# Side-chain changes in an antibody against an anti-sigma factor antagonist

The target was an anti-sigma factor antagonist from Acanthopleuribacteraceae.

Target sequence: MTVKCDTLDNLTVIRVAGRLDSVTCSELEDKTLRTIGAGQHNLILDLSEVPFISSAGLRVILIATKKVHGQGKLVLCGLKAQVREIIEMAGFHNIIKVYDDLEGAKAVFG

Starting antibody Fv, numbered sequentially along each chain: VH: EVQLVQSGAEVKKPGSSVKVSCKASGYTFTDHPMHWVRQAPGQGLEWIGYIDPEDGETKYAQKFQGRVTLTSDKSTSTAYMELSSLRSEDTAVYYCARKEPLMFALDVWGQGTTVTVSS VL: DIQMTQSPSSLSASVGDRVTITCRASEHVLILLSWYQQKPGKVPKLLIYNADFLNEGVPSRFSGSGSGTDFTLTISSLQPEDVATYYCQHSLNNIFTFGQGTRLEIK

This is the structural model for those sequences.
Amino acid sequence: MTVKCDTLDNLTVIRVAGRLDSVTCSELEDKTLRTIGAGQHNLILDLSEVPFISSAGLRVILIATKKVHGQGKLVLCGLKAQVREIIEMAGFHNIIKVYDDLEGAKAVFG
Amino acid sequence: EVQLVQSGAEVKKPGSSVKVSCKASGYTFTDHPMHWVRQAPGQGLEWIGYIDPEDGETKYAQKFQGRVTLTSDKSTSTAYMELSSLRSEDTAVYYCARKEPLMFALDVWGQGTTVTVSS
Amino acid sequence: DIQMTQSPSSLSASVGDRVTITCRASEHVLILLSWYQQKPGKVPKLLIYNADFLNEGVPSRFSGSGSGTDFTLTISSLQPEDVATYYCQHSLNNIFTFGQGTRLEIK
């Protein structure tokens, strides 16, 4: 699993590749929380190279969403079919905006 | 302060209907789905369904499908539960409870409305 | 439908005891599990949400753990005011199902 962050102005794109599970999710949590702690409250989580997300991965997304709430927003993009199904079963799509790809997600931040 | 205030106790005959109201205050009504839960005497909690006041979306527990109708009125911040074809086993306390979306849980509960169904 | 089974159905413990209540889902519910406390004659109160997050104003002696199918509510040091029935509840697919409850009493 790899995590890459690219910040432009007041938008940070966090790209994840590989499984988001209990073994791998701590790196994403650390980088996301550091980004928010540095003052970045507008986040895109690009999951286009993530084939699987576990309960631990969902927890990281929730923590980040709660942390930016009121100051900015976190959105998701590029969900593969299995990950989209898990996101929808959990109801996360009702509290987090989901976009087809990174370009669509970036457009929301202007 | 967030509050849910329900209508008063009802005594109904079998075969009739009951409509319970739940008036919300202290928050933006359309930001939180409203759930309904009942508790028969001496029994546990039983989920009935929800309504999302933002768009009117509803979902009902299978047991109540066809007998329950959930509605809301944005202008009065009030949710309603109507249960038809009442039977004696519908005797219970009926609660409204709001969902906190980020918690996926019921964080504020109404005081409950006792519905008694007897002949 | 997903069934939620709590264990034990009832228990007695002494003030100061560590109390553990379990909840098992018949299917995987991710982390979408909450715990409620209902004191006699009172309305239910949310204690724990999303498996292990403590709700605002809930004493820190309460904690939750688990994911998937097996979940635990723990009271680290039982207090007299903790006499209540405790319910777990899942919310997978926006369907809310409660466990049958666990009645907790003081010896």

Every structure and every statement about binding here came from computational prediction, not measurement.

## Heavy Leu102Phe and light Asn94Gln

Heavy Leu102 in CDR-H3 rested against target Lys66 and Ile95, while light Asn94 in CDR-L3 grazed target Asn94. The pair was predicted to improve binding and became the reference, the design on which further changes were built. Phe102 additionally reached target Thr65 and His69, and Gln94 hydrogen-bonded to target Asn94. Greater reach at either position may have helped.

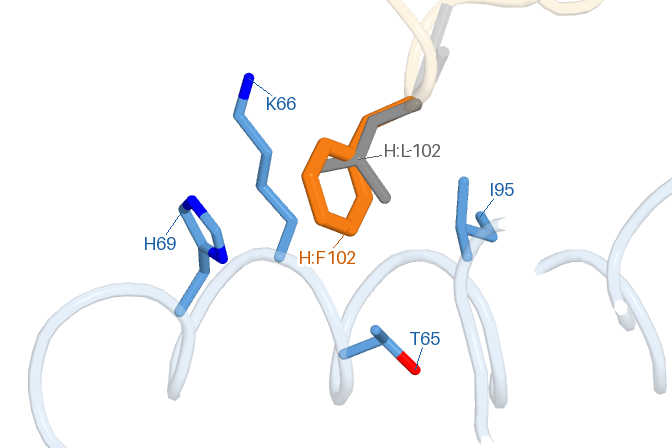
Heavy Leu102Phe, with the old side chain gray, the new one orange, and target Thr65, Lys66, His69 and Ile95 blue. Here and below, any dashes link polar atoms that lie close in one sampled model; a bond that most other predictions lack is treated as absent in the text.

## Heavy Phe104Ala and light Asp52Tyr

Heavy Phe104 in CDR-H3 covered target Gly91, Phe92 and Ile95, and light Asp52 in CDR-L2 formed a salt bridge with target Arg59. The predicted loss was large. The antibody could not be placed reliably, perhaps because it had lost a hydrophobic anchor, a charge pair or both.

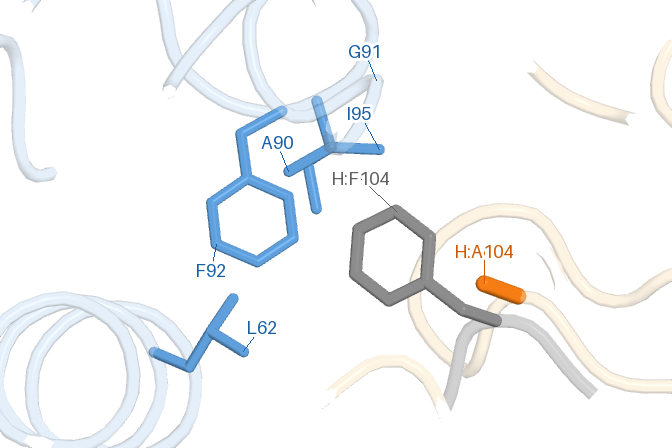
Heavy Phe104Ala with target Gly91, Phe92 and Ile95.

## Heavy Pro101Leu and light Ile95Ser

Heavy Pro101 in CDR-H3 brushed target Ile95, whereas light Ile95 in CDR-L3 had no consistent partner. This variant was expected to reduce affinity. Contacts at both positions stayed the same, leaving the result unexplained.

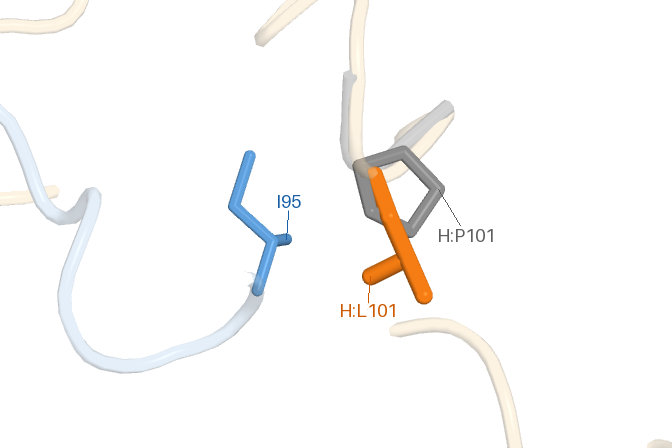
Heavy Pro101Leu beside target Ile95.

## Light Leu32Phe

Light Leu32 in CDR-L1 sat against target Ala90. Phenylalanine was predicted to impair binding severely. No dependable bound arrangement emerged, suggesting too little room for a ring.

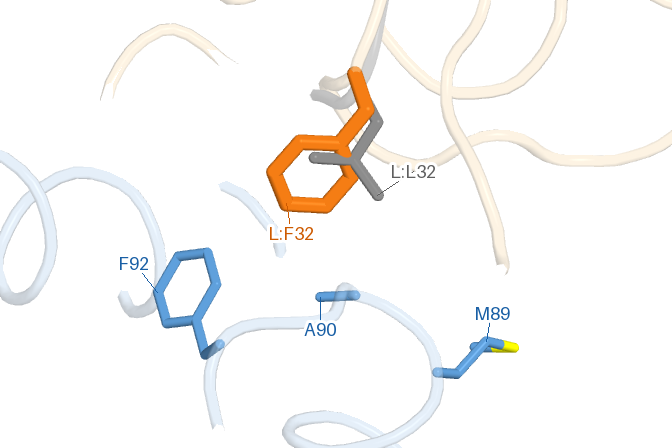
Light Leu32Phe with target Met89, Ala90 and Phe92.

## Heavy Asp52Lys and light Phe53Gly

Heavy Asp52 in CDR-H2 made no lasting contact, while light Phe53 in CDR-L2 lay against target Arg59 and Ile63. A predicted gain made this variant the reference.

Lys52 just reached target Asn94, and Gly53 gave up the ring's contacts. Target Leu62 now packed against heavy Phe104 instead of light Asn50. Removing the ring may have let the loops settle differently, but the charge reversal could also have contributed.

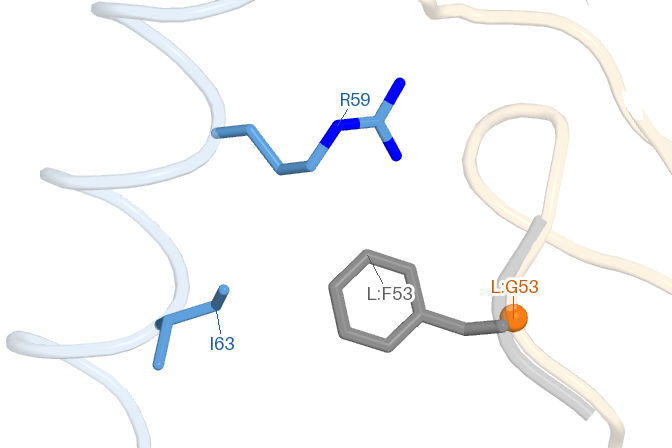
Light Phe53Gly with target Arg59 and Ile63.

## Light Leu30Lys

Light Leu30 in CDR-L1 nestled among target Leu58, Ile86 and Ala90. Lysine was predicted to be very harmful. The complex became uncertain, probably because burying a charge in this nonpolar patch is costly.

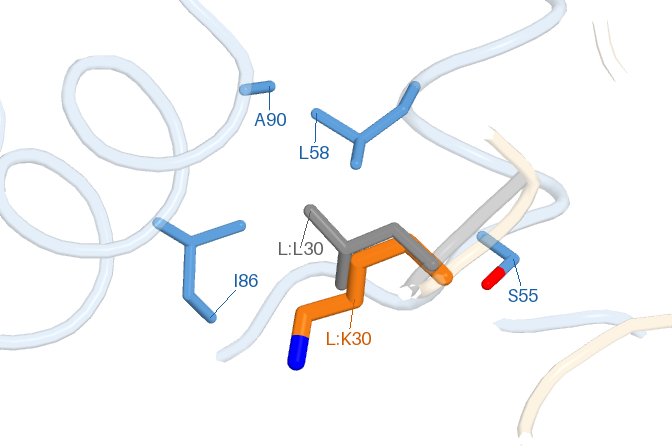
Light Leu30Lys overlaid on the earlier design's pose, with target Leu58, Ile86 and Ala90.

## Heavy Phe104Tyr and light Leu32Val

Heavy Phe104 contacted target Leu62, Gly91, Phe92 and Ile95, and light Leu32 met target Ala90. Together the changes were expected to reduce affinity sharply.

Tyr104 hydrogen-bonded to the backbone of target Gly91 and Phe92 but lost Leu62, while Val32 still met target Ala90. The new bonds may not have repaid the cost of stripping water from a hydroxyl, or the shorter valine may have fitted poorly.

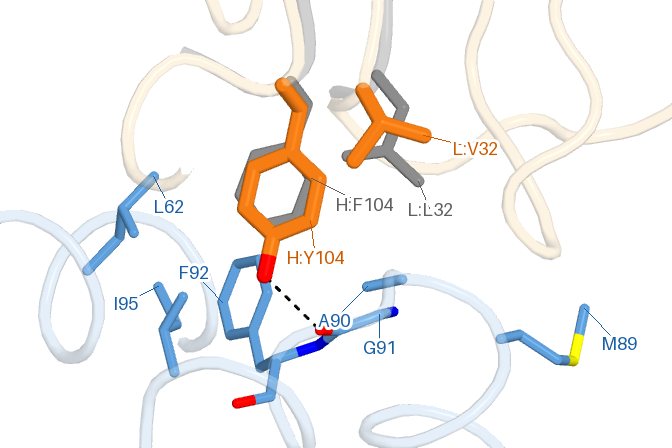
Heavy Phe104Tyr and light Leu32Val with target Leu62, Ala90, Gly91 and Phe92.

## Light Leu32Ser and light Asn93Thr

Light Leu32 touched target Ala90, and light Asn93 in CDR-L3 held target Met89 through packing and a backbone-to-backbone hydrogen bond. The result was a predicted loss. Ser32 only skimmed its partner, and Thr93 kept the bond without the packing. Looser contact at either site was a plausible cause.

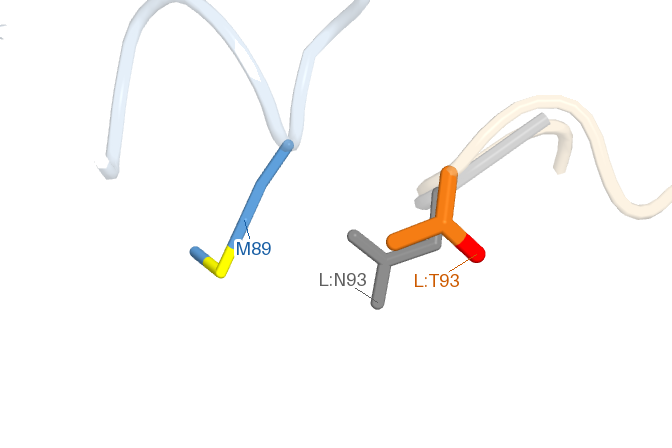
Light Asn93Thr beside target Met89.

## Heavy Lys52Tyr and heavy Phe102Leu

Heavy Lys52 grazed target Asn94, while heavy Phe102 leaned on target Lys66, His69 and Ile95. This combination was predicted to impair binding greatly. Tyr52 found no stable partner, Leu102 missed target His69, and light Leu30 lost target Ile86. These losses apparently outweighed a hydrogen bond gained between light Tyr49 and target Lys66.

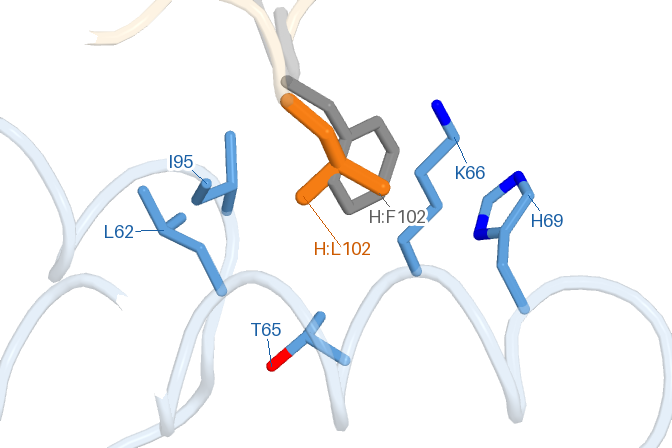
Heavy Phe102Leu with target Thr65, Lys66, His69 and Ile95.

## Heavy Phe104Ile and light Tyr49Phe

Heavy Phe104 spanned target Leu62, Gly91, Phe92 and Ile95, and light Tyr49 in the framework lightly touched target Lys66. A large predicted loss followed. Ile104 retained only target Phe92, Phe49 had no regular contact, and light Leu30 lost target Ile86 and Ala90. A branched side chain probably could not replace the broad ring.

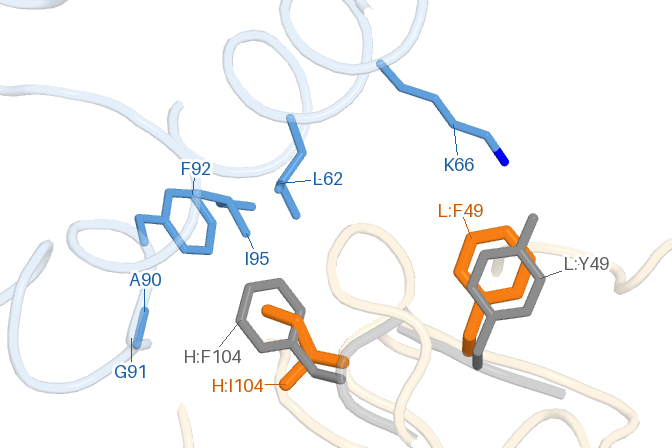
Heavy Phe104Ile and light Tyr49Phe with target Leu62, Lys66, Phe92 and Ile95.

## Light Ala51Tyr

Light Ala51 in CDR-L2 scarcely reached target Arg59. Tyrosine was predicted to be helpful and joined the reference. It hydrogen-bonded to that arginine, which no longer packed against light Ile31, and light Gln94 gained a bond to the backbone of target Glu88. The long, polar-tipped side chain likely bridged a gap that alanine could not.

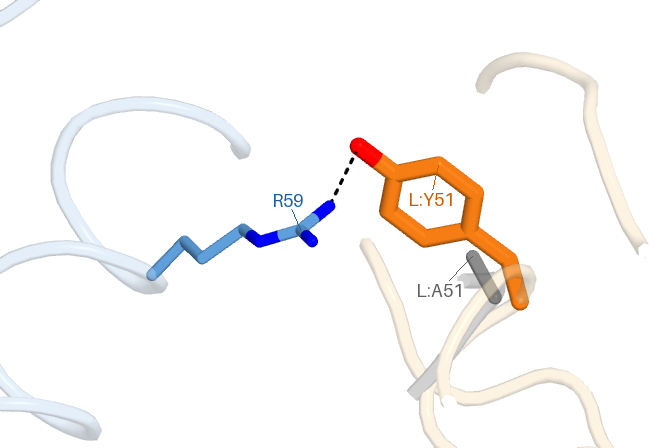
Light Ala51Tyr beside target Arg59.

## Heavy Phe102Met and light Asn50Asp

Heavy Phe102 lay across target Thr65, Lys66, His69 and Ile95, while light Asn50 in CDR-L2 brushed target Leu62. The pair was predicted to be harmful.

Met102 kept those partners and added a backbone hydrogen bond to target Lys66, with which Asp50 formed a salt bridge. The contacts did not explain the loss, though methionine's flexibility or a partly buried charge might.

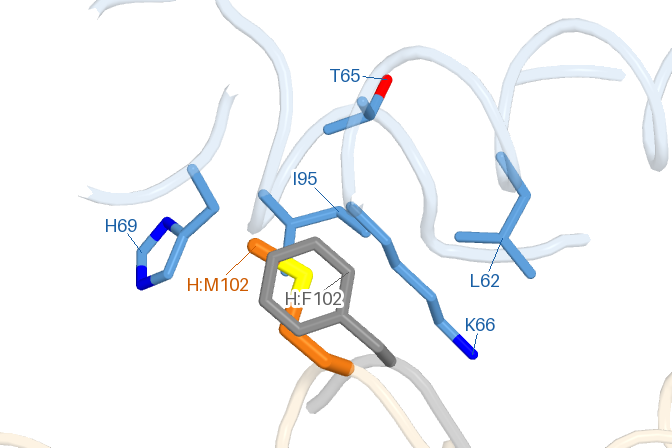
Heavy Phe102Met with target Thr65, Lys66, His69 and Ile95.

## Light Ile31Arg and light Asn93Met

Light Ile31 in CDR-L1 rested on target Ser55, and light Asn93 held target Met89. The variant was expected to reduce affinity substantially. Both replacements preserved those contacts, but light Leu30 lost target Leu58. Arginine may have unsettled the loop by bringing positive charge near target Arg59, although its effect was not isolated.

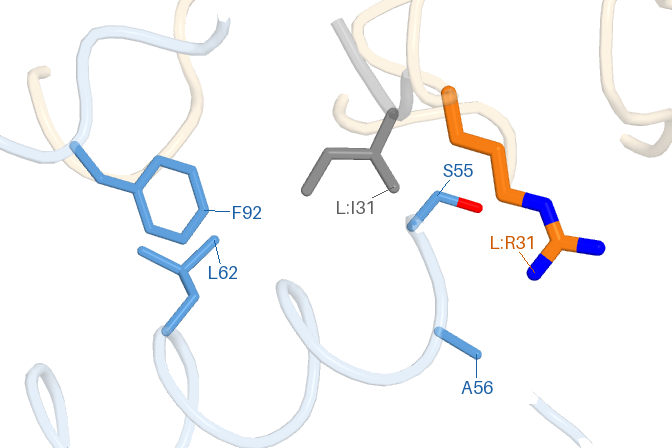
Light Ile31Arg with target Ser55, Ala56, Leu62 and Phe92.

## Heavy Phe102Leu and light Gln94Leu

Heavy Phe102 covered target Thr65, Lys66, His69 and Ile95, and light Gln94 hydrogen-bonded to the backbone of target Glu88 and Met89. Here the predicted loss was large. Leu102 fell short of target Thr65 and His69, and the nonpolar Leu94 lost the hydrogen bonds. Both could have mattered.

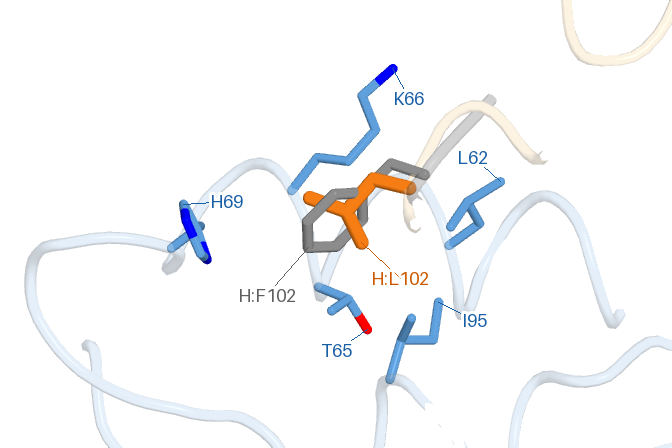
Heavy Phe102Leu near target Thr65, Lys66, His69 and Ile95.

## Light Ile31Phe

Light Ile31 packed only against target Ser55. Phenylalanine was expected to enhance affinity, and this variant became the reference. The ring kept that contact and added target Leu58, Arg59, Leu62 and Phe92, although heavy Phe104 lost target Gly91. It probably filled a largely hydrophobic space that isoleucine had left open.

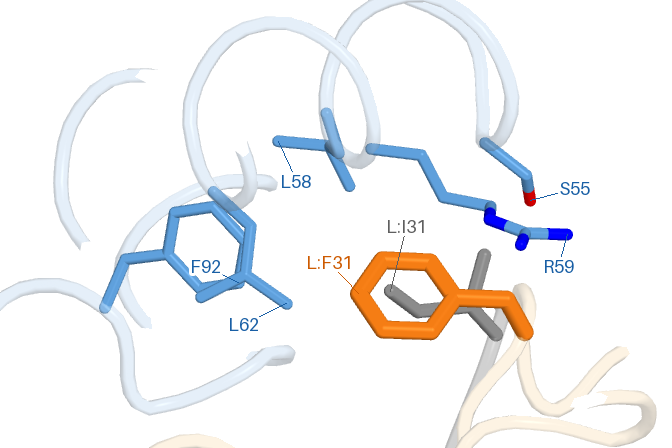
Light Ile31Phe with target Ser55, Leu58, Arg59, Leu62 and Phe92.

## Heavy Phe102Leu and light Leu30Met

Heavy Phe102 still met target Thr65, Lys66, His69 and Ile95, while light Leu30 touched target Leu58 and Ala90. These changes were predicted to impair binding. Leu102 again lost target Thr65 and His69, and Met30 traded target Leu58 for Met89. The recurring losses with Leu102 suggested that the ring mattered, though another change always accompanied its removal.

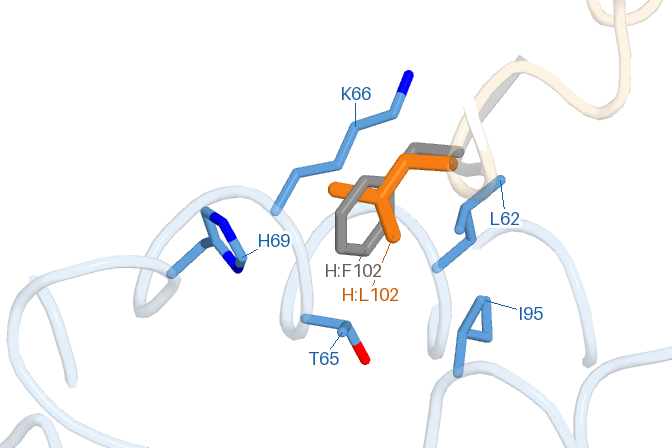
Heavy Phe102Leu alongside target Thr65, Lys66, His69 and Ile95.

## Heavy Pro101Leu and light Tyr49Phe

Heavy Pro101 and light Tyr49 made glancing contact with target Ile95 and Lys66, respectively. The pair was predicted to be harmless but no real help, so the reference stood. Leu101 packed against target Ile95, while Phe49 had no lasting partner.

This hinted that light Ile95Ser and heavy Phe104Ile had driven the earlier losses involving these changes, although the surrounding sequence had since changed.

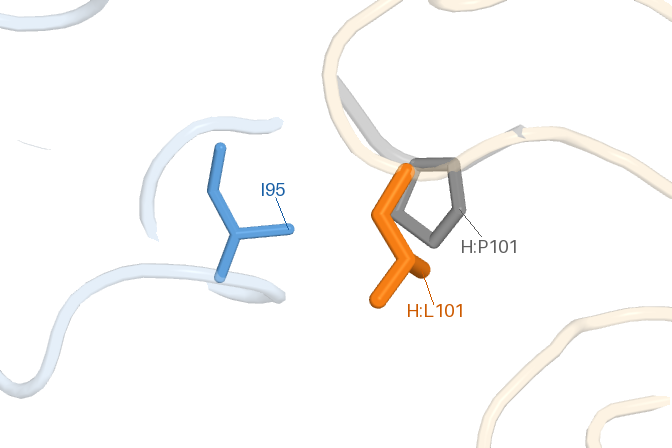
Heavy Pro101Leu with target Ile95.

## The resulting design and the target's preferences

The best design was the light Ile31Phe variant, which also carried heavy Asp52Lys and Leu102Phe and light Ala51Tyr, Phe53Gly and Asn94Gln. It showed a large predicted gain over the start, with a confidently modelled interface.

Final sequence: VH: EVQLVQSGAEVKKPGSSVKVSCKASGYTFTDHPMHWVRQAPGQGLEWIGYIKPEDGETKYAQKFQGRVTLTSDKSTSTAYMELSSLRSEDTAVYYCARKEPFMFALDVWGQGTTVTVSS VL: DIQMTQSPSSLSASVGDRVTITCRASEHVLFLLSWYQQKPGKVPKLLIYNYDGLNEGVPSRFSGSGSGTDFTLTISSLQPEDVATYYCQHSLNQIFTFGQGTRLEIK

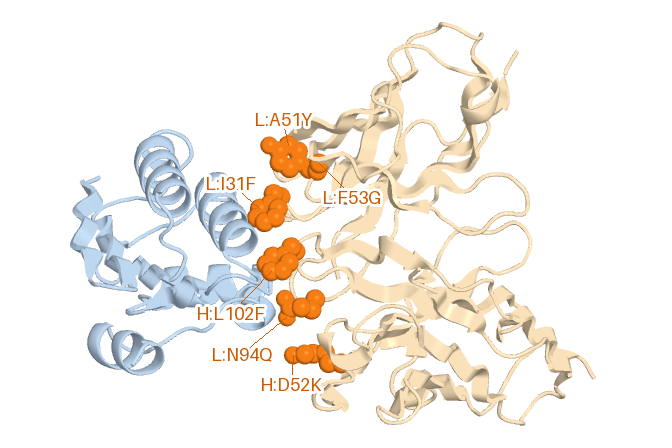
The final complex, with the target pale blue, the antibody pale orange and side chains differing from the start as orange spheres.

The predictions favored phenylalanine against the target's helices: heavy 102 at target Thr65, Lys66, His69 and Ile95, and both heavy 104 and light 31 at target Leu62 and Phe92. Of these, only light 31 was tested alone. Beside target Ala90, they preferred leucine at light 30 and 32, with light Leu92 covering target Met89.

The favored polar contacts were light Tyr51 and Asp52 with target Arg59, light Asn93 and Gln94 with the target backbone around Met89, and heavy Lys52, which in the final design hydrogen-bonded to target Asn94.

The predictions argued most directly against lysine at light 30 and a ring at light 32. Paired changes also cautioned against shrinking light Leu32, placing arginine at light 31, or replacing heavy Phe102 or Phe104, even when the replacement offered new hydrogen bonds.